# Fitting a minibinder to a spore coat protein U/FanG domain

The target is a spore coat protein U/FanG domain-containing protein from Betaproteobacteria, and the sequence may represent just one domain of it. Its binding site lies between two stretches of strand, where a 71-residue minibinder inserts a strand of its own and rests two helices alongside. All structures and binding effects here are computed estimates that experiments would have to confirm.

Target sequence: MKKMILATLFASATFPAIAANVNVHVLGKVLPVCTFVSPSDVTMTIPDMTPGIVENKQTTADISFWCSKGTSYTVSMNDGLNGADGKKNIKLASGDVGDLIEYDLTVDKTSGVGEGGLKENKVMLTATVAGDAYQNAKAGDYADTVVLTVAP

Starting binder: NEEEEEEEEEGKQFMIVEITGSLSAKILRFLIELLRQQLEKTKSKKLKRLIRKTIRKTERKLKEQERKEQQ

In silico complex, binder last:
Amino acid sequence: MKKMILATLFASATFPAIAANVNVHVLGKVLPVCTFVSPSDVTMTIPDMTPGIVENKQTTADISFWCSKGTSYTVSMNDGLNGADGKKNIKLASGDVGDLIEYDLTVDKTSGVGEGGLKENKVMLTATVAGDAYQNAKAGDYADTVVLTVAP
Amino acid sequence: NEEEEEEEEEGKQFMIVEITGSLSAKILRFLIELLRQQLEKTKSKKLKRLIRKTIRKTERKLKEQERKEQQ
Repeated sequence: MKKMILATLFASATFPAIAANVNVHVLGKVLPVCTFVSPSDVTMTIPDMTPGIVENKQTTADISFWCSKGTSYTVSMNDGLNGADGKKNIKLASGDVGDLIEYDLTVDKTSGVGEGGLKENKVMLTATVAGDAYQNAKAGDYADTVVLTVAP
Repeated sequence: NEEEEEEEEEGKQFMIVEITGSLSAKILRFLIELLRQQLEKTKSKKLKRLIRKTIRKTERKLKEQERKEQQ
């Protein structure tokens, strides 16, 4: 009796590895913004005004802010609470409607370009009362409130 | 709508500038009155928040100044 030897062939199937690639897009935006470095309120105190002394009274304040790098910005202000015909006035505390002293509030720059969050821009405010503006003013304490805007 | 208004204002920054003579309790009360008038006229929510913050700050200064003037 011939014994048959059964040979079993195992075929190793190798499959080619196919790598699939996809493009992943990472998108972002840096917004054009401005931010004050100092407090968002400032008090500018006019030196005492003495009728009979015709002398301009002036005070200044520095305002520090930054805007996003390369962002054009503007600096603007309203007419204050006692404004008329494009002029600003300080008003007598507890005074009548006409108890006003005219003043100017100016800024040394009305526009510029932001230099980023590590490099401040400065503008200087100057409040001025002309010497002839207070010669007939009632004695007392005067004030005004102005809103200043830095816009990108 | 409020979300569109907030987006339009997102880049803007406001500052309250007070122009005054010497500081006294009387003038600090007047500054608070002026700030309340500005608050009533203001539509911007961001500016309203700043004005309210400024009022609170000025009220603290007023209490301190009233204490000094009573001495």

Every mutation is in the binder. Each mutant is compared with the baseline, the best design so far, which is initially the starting binder.

## The strand and its flanking helices

On the binder's strand, F14 rests on target T149, while E18 touches target T43 and hydrogen-bonds to T145. Do F14Y and E18I make a better binder? Yes, the prediction says, and both enter the baseline. Y14 keeps its contact, I18 gives up the bond to T145, and binder L31 and L35 now reach target A143 and T145. Removing a charge may let the helix settle closer, though neither mutation is tested alone.

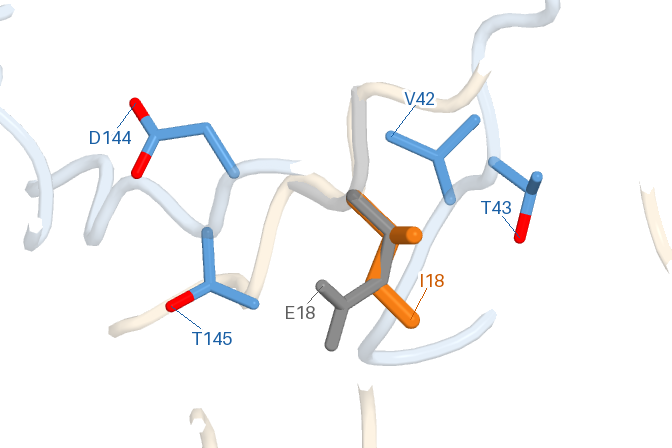
E18I beside target V42, T43, D144 and T145, with the old side chain gray, the new one orange and target residues blue. The close-ups each come from a single predicted structure, whose polar contacts are dashed; the description keeps to bonds found in a majority of the models.

In the helices, binder L35 touches target T145 and binder L50 touches target S40. Is binding gained or reduced with L35I and L50F? It is predicted to fall sharply. Both contacts survive, but binder G21 and S24 lose hydrogen bonds to target Y142 and D141. The new shapes may shift how the helices sit.

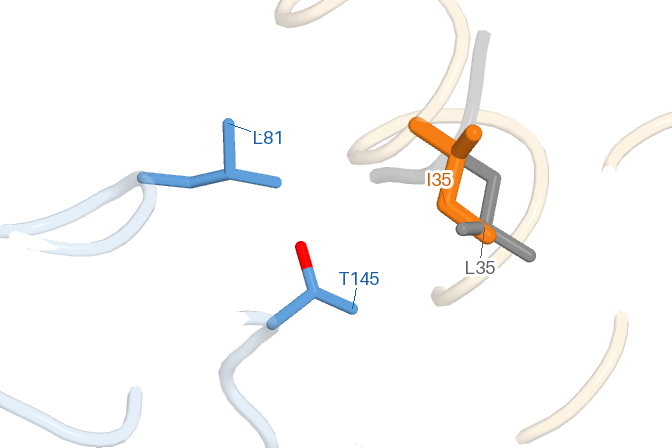
L35I near target L81 and T145.

Binder I19 nestles among target M44, I46, I90, Y103 and L105, and binder K57 forms a salt bridge with target D41. Were the binder to carry I19E and K57R, how would it fare? Likely far worse than the baseline. R57 keeps the bridge, but the pose shifts and E19 lies against target T43 and T45. The greasy pocket probably cannot accommodate a charge.

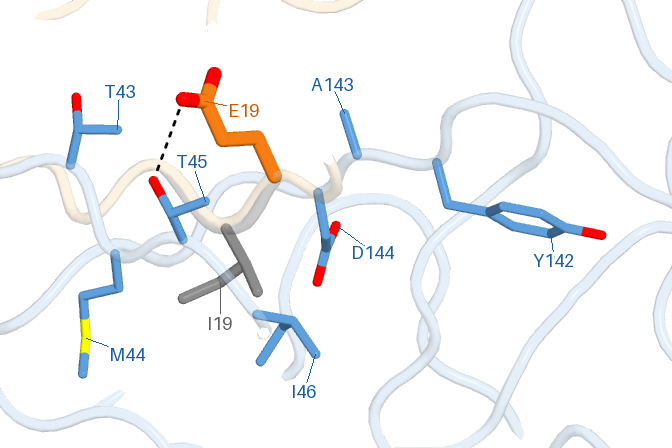
I19E with target T43, M44, T45, I46 and D144.

## Along the strand

Binder I18 lies on target T43, and binder K41 only grazes target L81. Is the I18V, K41E mutant worse at binding? Yes, it is predicted to be worse. The contacts are unchanged and offer no explanation, although valine has one less carbon to cover the surface.

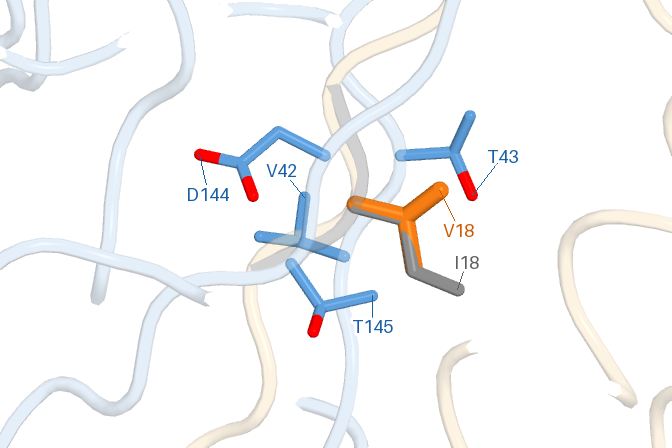
I18V near target V42, T43, D144 and T145.

Binder Y14 touches target T149, and binder I16 leans on target D41. Would Y14F and I16L hurt binding? Yes, they are expected to. F14 adds target V147, but L16 loses D41 and binder L35 leaves target T145. Isoleucine, branched close to the backbone, may suit this strand better than leucine.

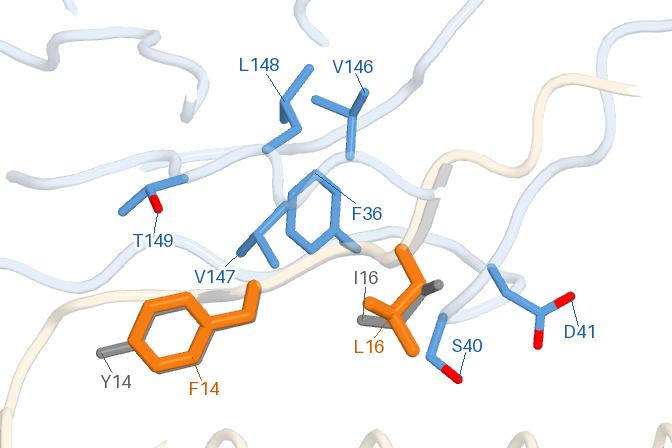
I16L and Y14F with target S40, D41, V147 and T149.

Consider again binder I18 on target T43, and binder K57 paired with target D41. Do I18V and K57R make a better binder? No, a much worse one in the prediction. Every contact at both positions persists, leaving the loss unexplained. I18V is common to two weaker mutants, but its partners may share the blame.

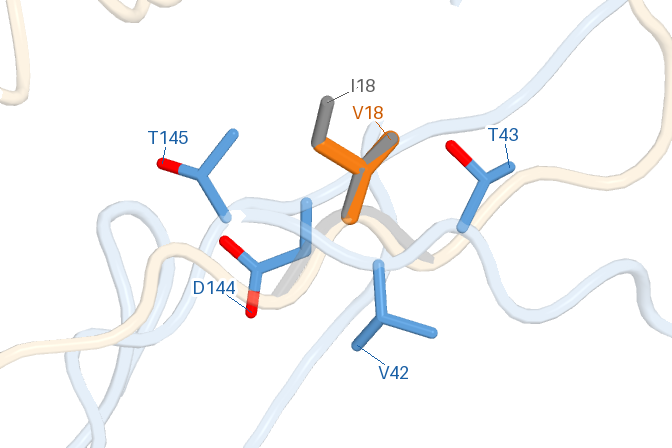
I18V beside target T43 and T145.

Binder K12 rests on target T149, while binder M15 reaches among target F36, S40, V42, I63 and L148. Is binding gained or reduced with K12G and M15L? Greatly reduced, according to the model. G12 makes only glancing contact, L15 loses S40 and V42, and binder Q13 lets go of target C34. A flexible glycine and a shorter anchor may loosen this end of the strand.

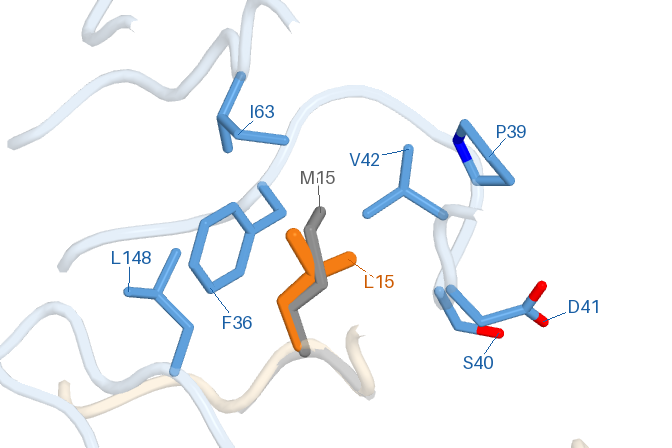
M15L among target F36, S40, V42, I63 and L148.

## The helix faces and nearby strand positions

Binder K26 touches target A93, and binder L47 touches target V147. How would a binder carrying K26I and L47I fare? Likely far worse than the baseline. I47 keeps V147, but I26 loses A93 and merely brushes target D141. Isoleucine is less comfortable in helices than either original residue, which may contribute.

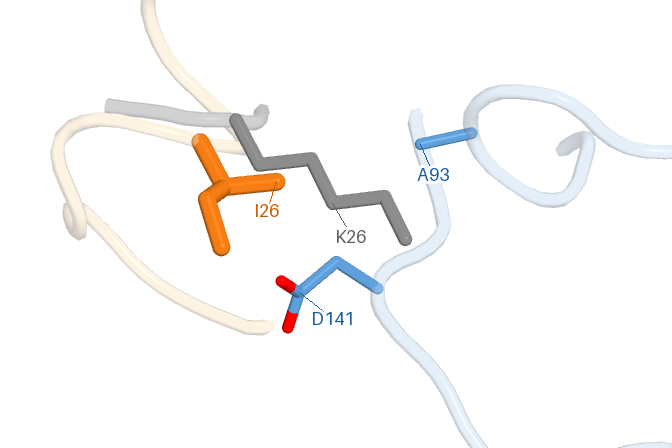
K26I near target A93 and D141.

Binder I27 covers target D141, Y142 and A143, and binder Q38 lies against target L81 and V147. Is the I27A, Q38L mutant worse at binding? No, it is predicted to be better, and it becomes the baseline. A27 touches only D141, binder S24 loses its bond to that residue, and L38 keeps both neighbours. Leucine plausibly suits that nonpolar pair and alanine favors a helix, but the credit cannot be divided.

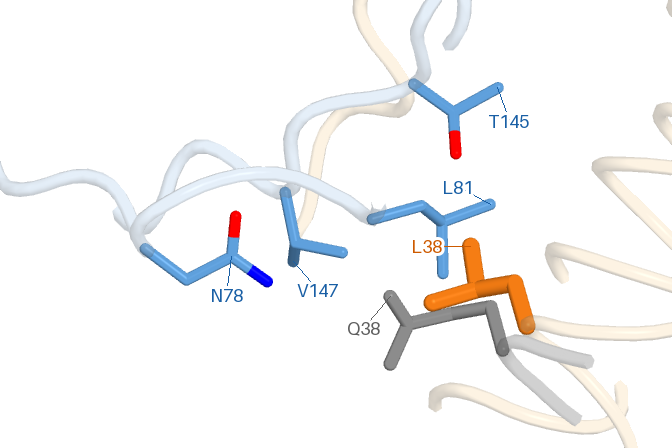
Q38L with target N78, L81, T145 and V147.

Binder G21 makes a backbone bond to target Y142, and binder F30 spans target K91, L92, A93 and A143. Would G21L and F30M hurt binding? Yes, the model expects so. L21 adds contacts, including target I46 and M49, but M30 leaves K91 and L92. That patch may prefer a broad ring.

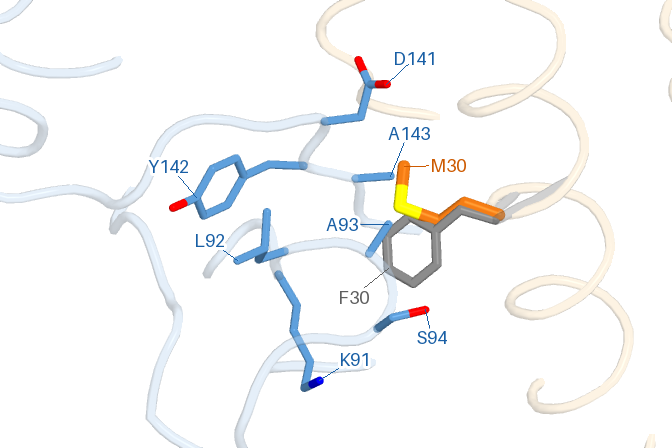
F30M near target K91, L92, A93 and A143.

With binder I18 on target T43 and binder F30 on that same patch, do I18V and F30K improve the binder? No, predicted binding is far weaker. V18 keeps its contacts, while K30 packs only against target A93 and sits near the positive target K91. Repulsion and lost packing probably add to any cost of valine.

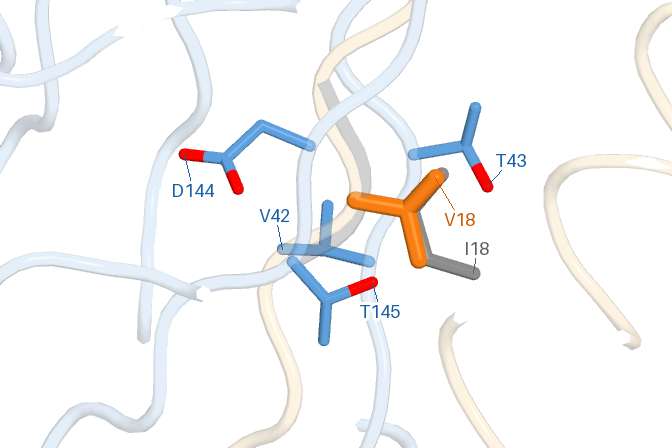
I18V with target V42, T43 and T145.

Binder I19 now contacts target I46, I90 and Y103, and binder L38 contacts target L81 and V147. Is binding gained or reduced with I19V and L38I? Reduced, in the prediction. V19 keeps the same neighbours but may fill the pocket less fully, and I38 trades V147 for target T145.

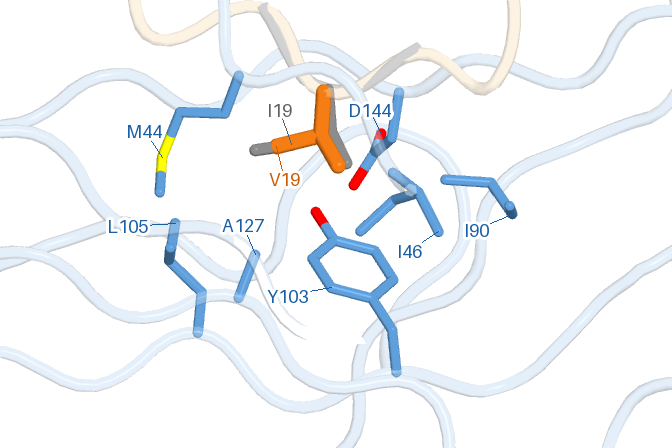
I19V among target M44, I46, I90, Y103 and L105.

Binder M15 sits in the pocket around target F36 and L148, and binder G21 bonds to target Y142. Were they changed to M15L and G21F, how would the binder fare? Likely worse than the baseline. L15 retains its neighbours and adds target D41, while F21 reaches target D48 and M49. The extra contacts do not explain the drop, though the loop may need glycine's flexibility.

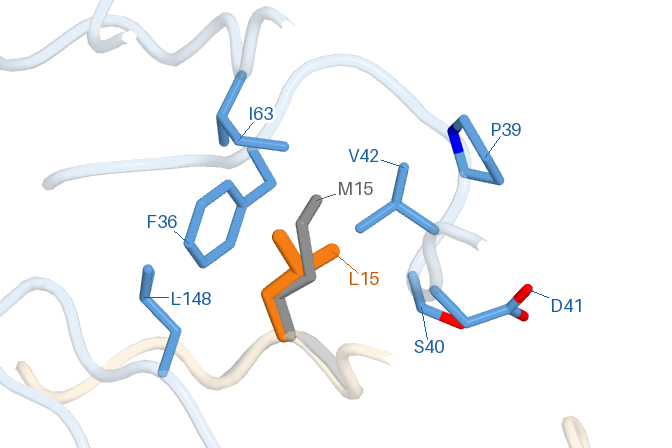
M15L with target F36, D41, V42, I63 and L148.

Binder A27 touches target D141, and binder L35 touches target T145. Is the A27Y, L35Y mutant worse at binding? Yes, far worse by the computed estimate. Both tyrosines keep those partners without finding new ones. The contacts give no clear cause, but two large rings may crowd this helix face.

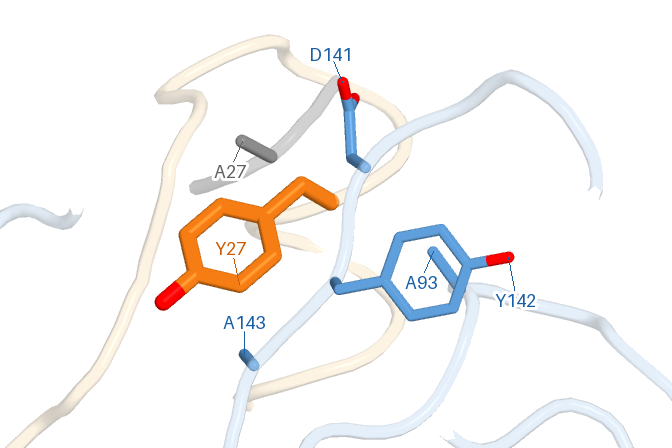
A27Y near target A93, D141, Y142 and A143.

## Strand pairing and the surfaces around it

Binder V17 is tucked among target V42, M44, L125 and V146, while binder L31 barely reaches target A143. Would V17R and L31F hurt binding? Yes, they are predicted to hurt badly. The model cannot place this binder reliably, so its contacts are unknown. A long, charged arginine in a nonpolar slot is the likelier culprit.

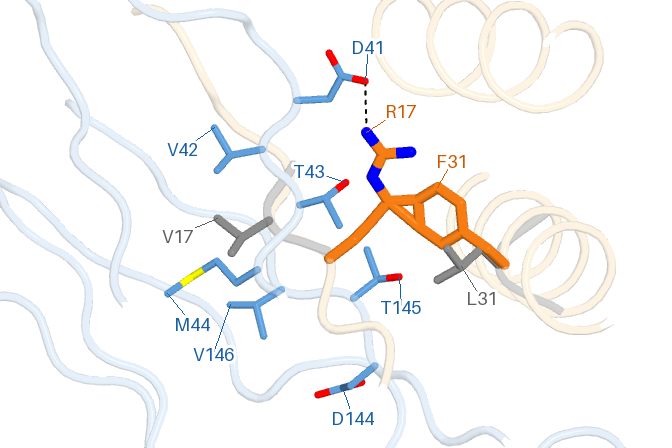
V17R and L31F with target V42, M44, T145 and V146.

Binder Y14 lies across target V147 and T149, and binder I16 meets target D41. Do Y14F and I16Y make a better binder? No, a far worse one is predicted, again with no dependable pose. Tyrosine may be too bulky at position 16, but that remains a guess.

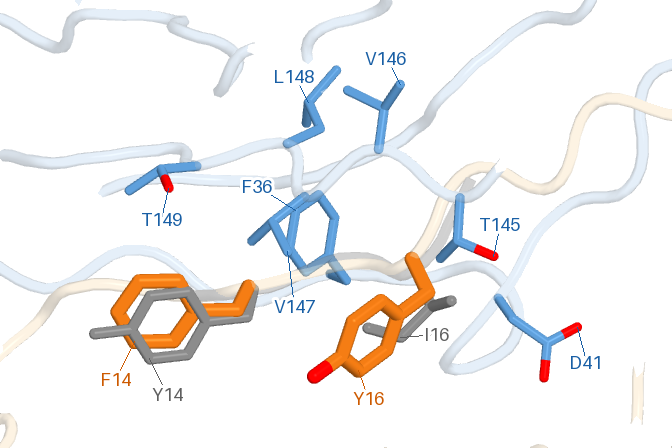
I16Y and Y14F near target D41, V147 and T149.

Take binder Y14 on those same neighbours, and binder F30 on target K91, L92, A93 and A143. Is binding gained or reduced with Y14F and F30W? Neither: the prediction is about the same, so the baseline stays. F14 keeps its contacts, and W30 loses A143 but hydrogen-bonds to the backbone of K91. Unless the effects cancel, both swaps are tolerated, which points to position 16 in the earlier Y14F mutants.

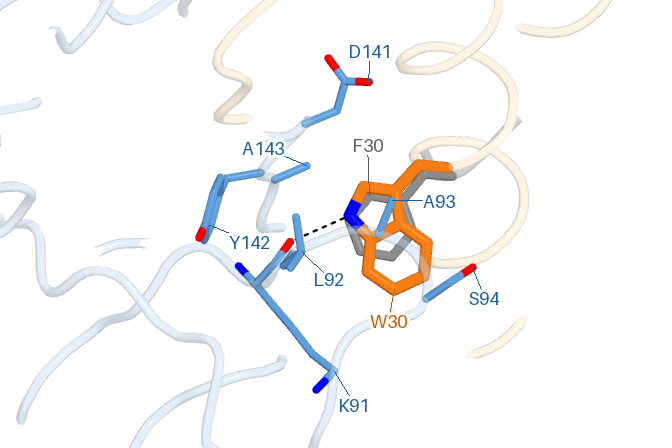
F30W beside target K91, L92, A93 and A143.

Binder I18 makes backbone bonds to target V42 and M44, and binder L38 rests on target L81 and V147. How would the binder fare with I18P and L38I? Likely far worse than the baseline. P18 loses the bond to V42, as expected for a residue with no backbone amide hydrogen, and binder V17 also loses that neighbour. I38 again exchanges V147 for target T145.

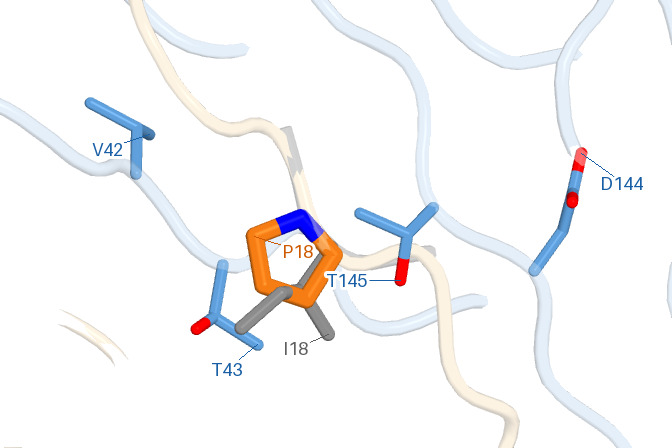
I18P with target V42, T43, D144 and T145.

Binder I16 bonds to the backbone of target S40 and V42 and leans on D41, which is distinct from the target D141 that binder S24 brushes. Is the I16E, S24Q mutant worse at binding? Yes, it is predicted to be much worse. E16 gains a hydrogen bond to target T145 but loses the one to S40, Q24 finds no lasting partner, and binder L38 leaves target V147. Placing glutamate beside the acidic D41 is probably unfavorable.

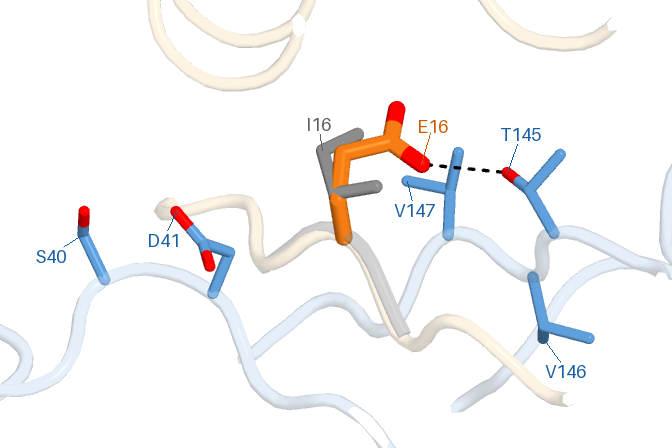
I16E near target S40, D41, T145 and V147.

## What the target wants

The best design carries F14Y, E18I, I27A and Q38L. It is predicted to bind far better than the starting binder, with a confidently modelled interface.

Final binder: NEEEEEEEEEGKQYMIVIITGSLSAKALRFLIELLRQLLEKTKSKKLKRLIRKTIRKTERKLKEQERKEQQ

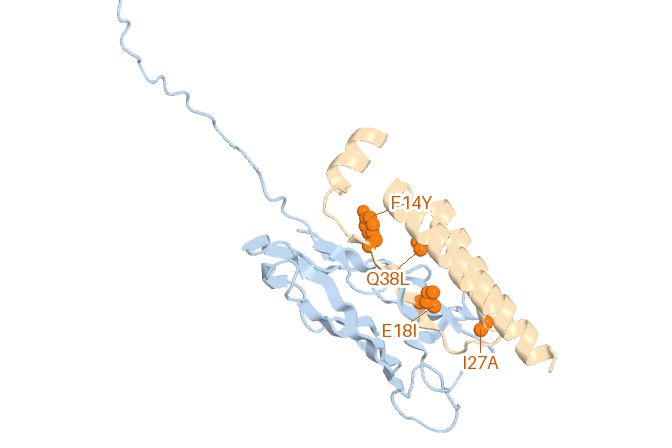
The final complex, with the target pale blue, the binder pale orange and side chains that differ from the start as orange spheres.

Because the mutations come in pairs, preferences at single positions are inferences. The predictions favor an unbroken binder strand from Q13 to T20, bonded to the target on both edges, with nonpolar M15, V17 and I19 filling its pockets. They also favor an aromatic residue at binder position 14, isoleucine at 16 and 18, and glycine at 21.

On the binder's helices, they favor a small residue at 27, an aromatic ring at 30 against target K91 to A93, and leucines at 35 and 38, the latter on target L81 and V147. The best design also retains L47, L50 and the salt bridge from K57 to target D41.

The predictions argue against charges in the pockets, like charges beside target D41 or K91, proline in the strand and large rings at binder positions 27 and 35. Even swaps among leucine, isoleucine and valine deserve caution, since keeping a contact does not guarantee keeping the predicted binding.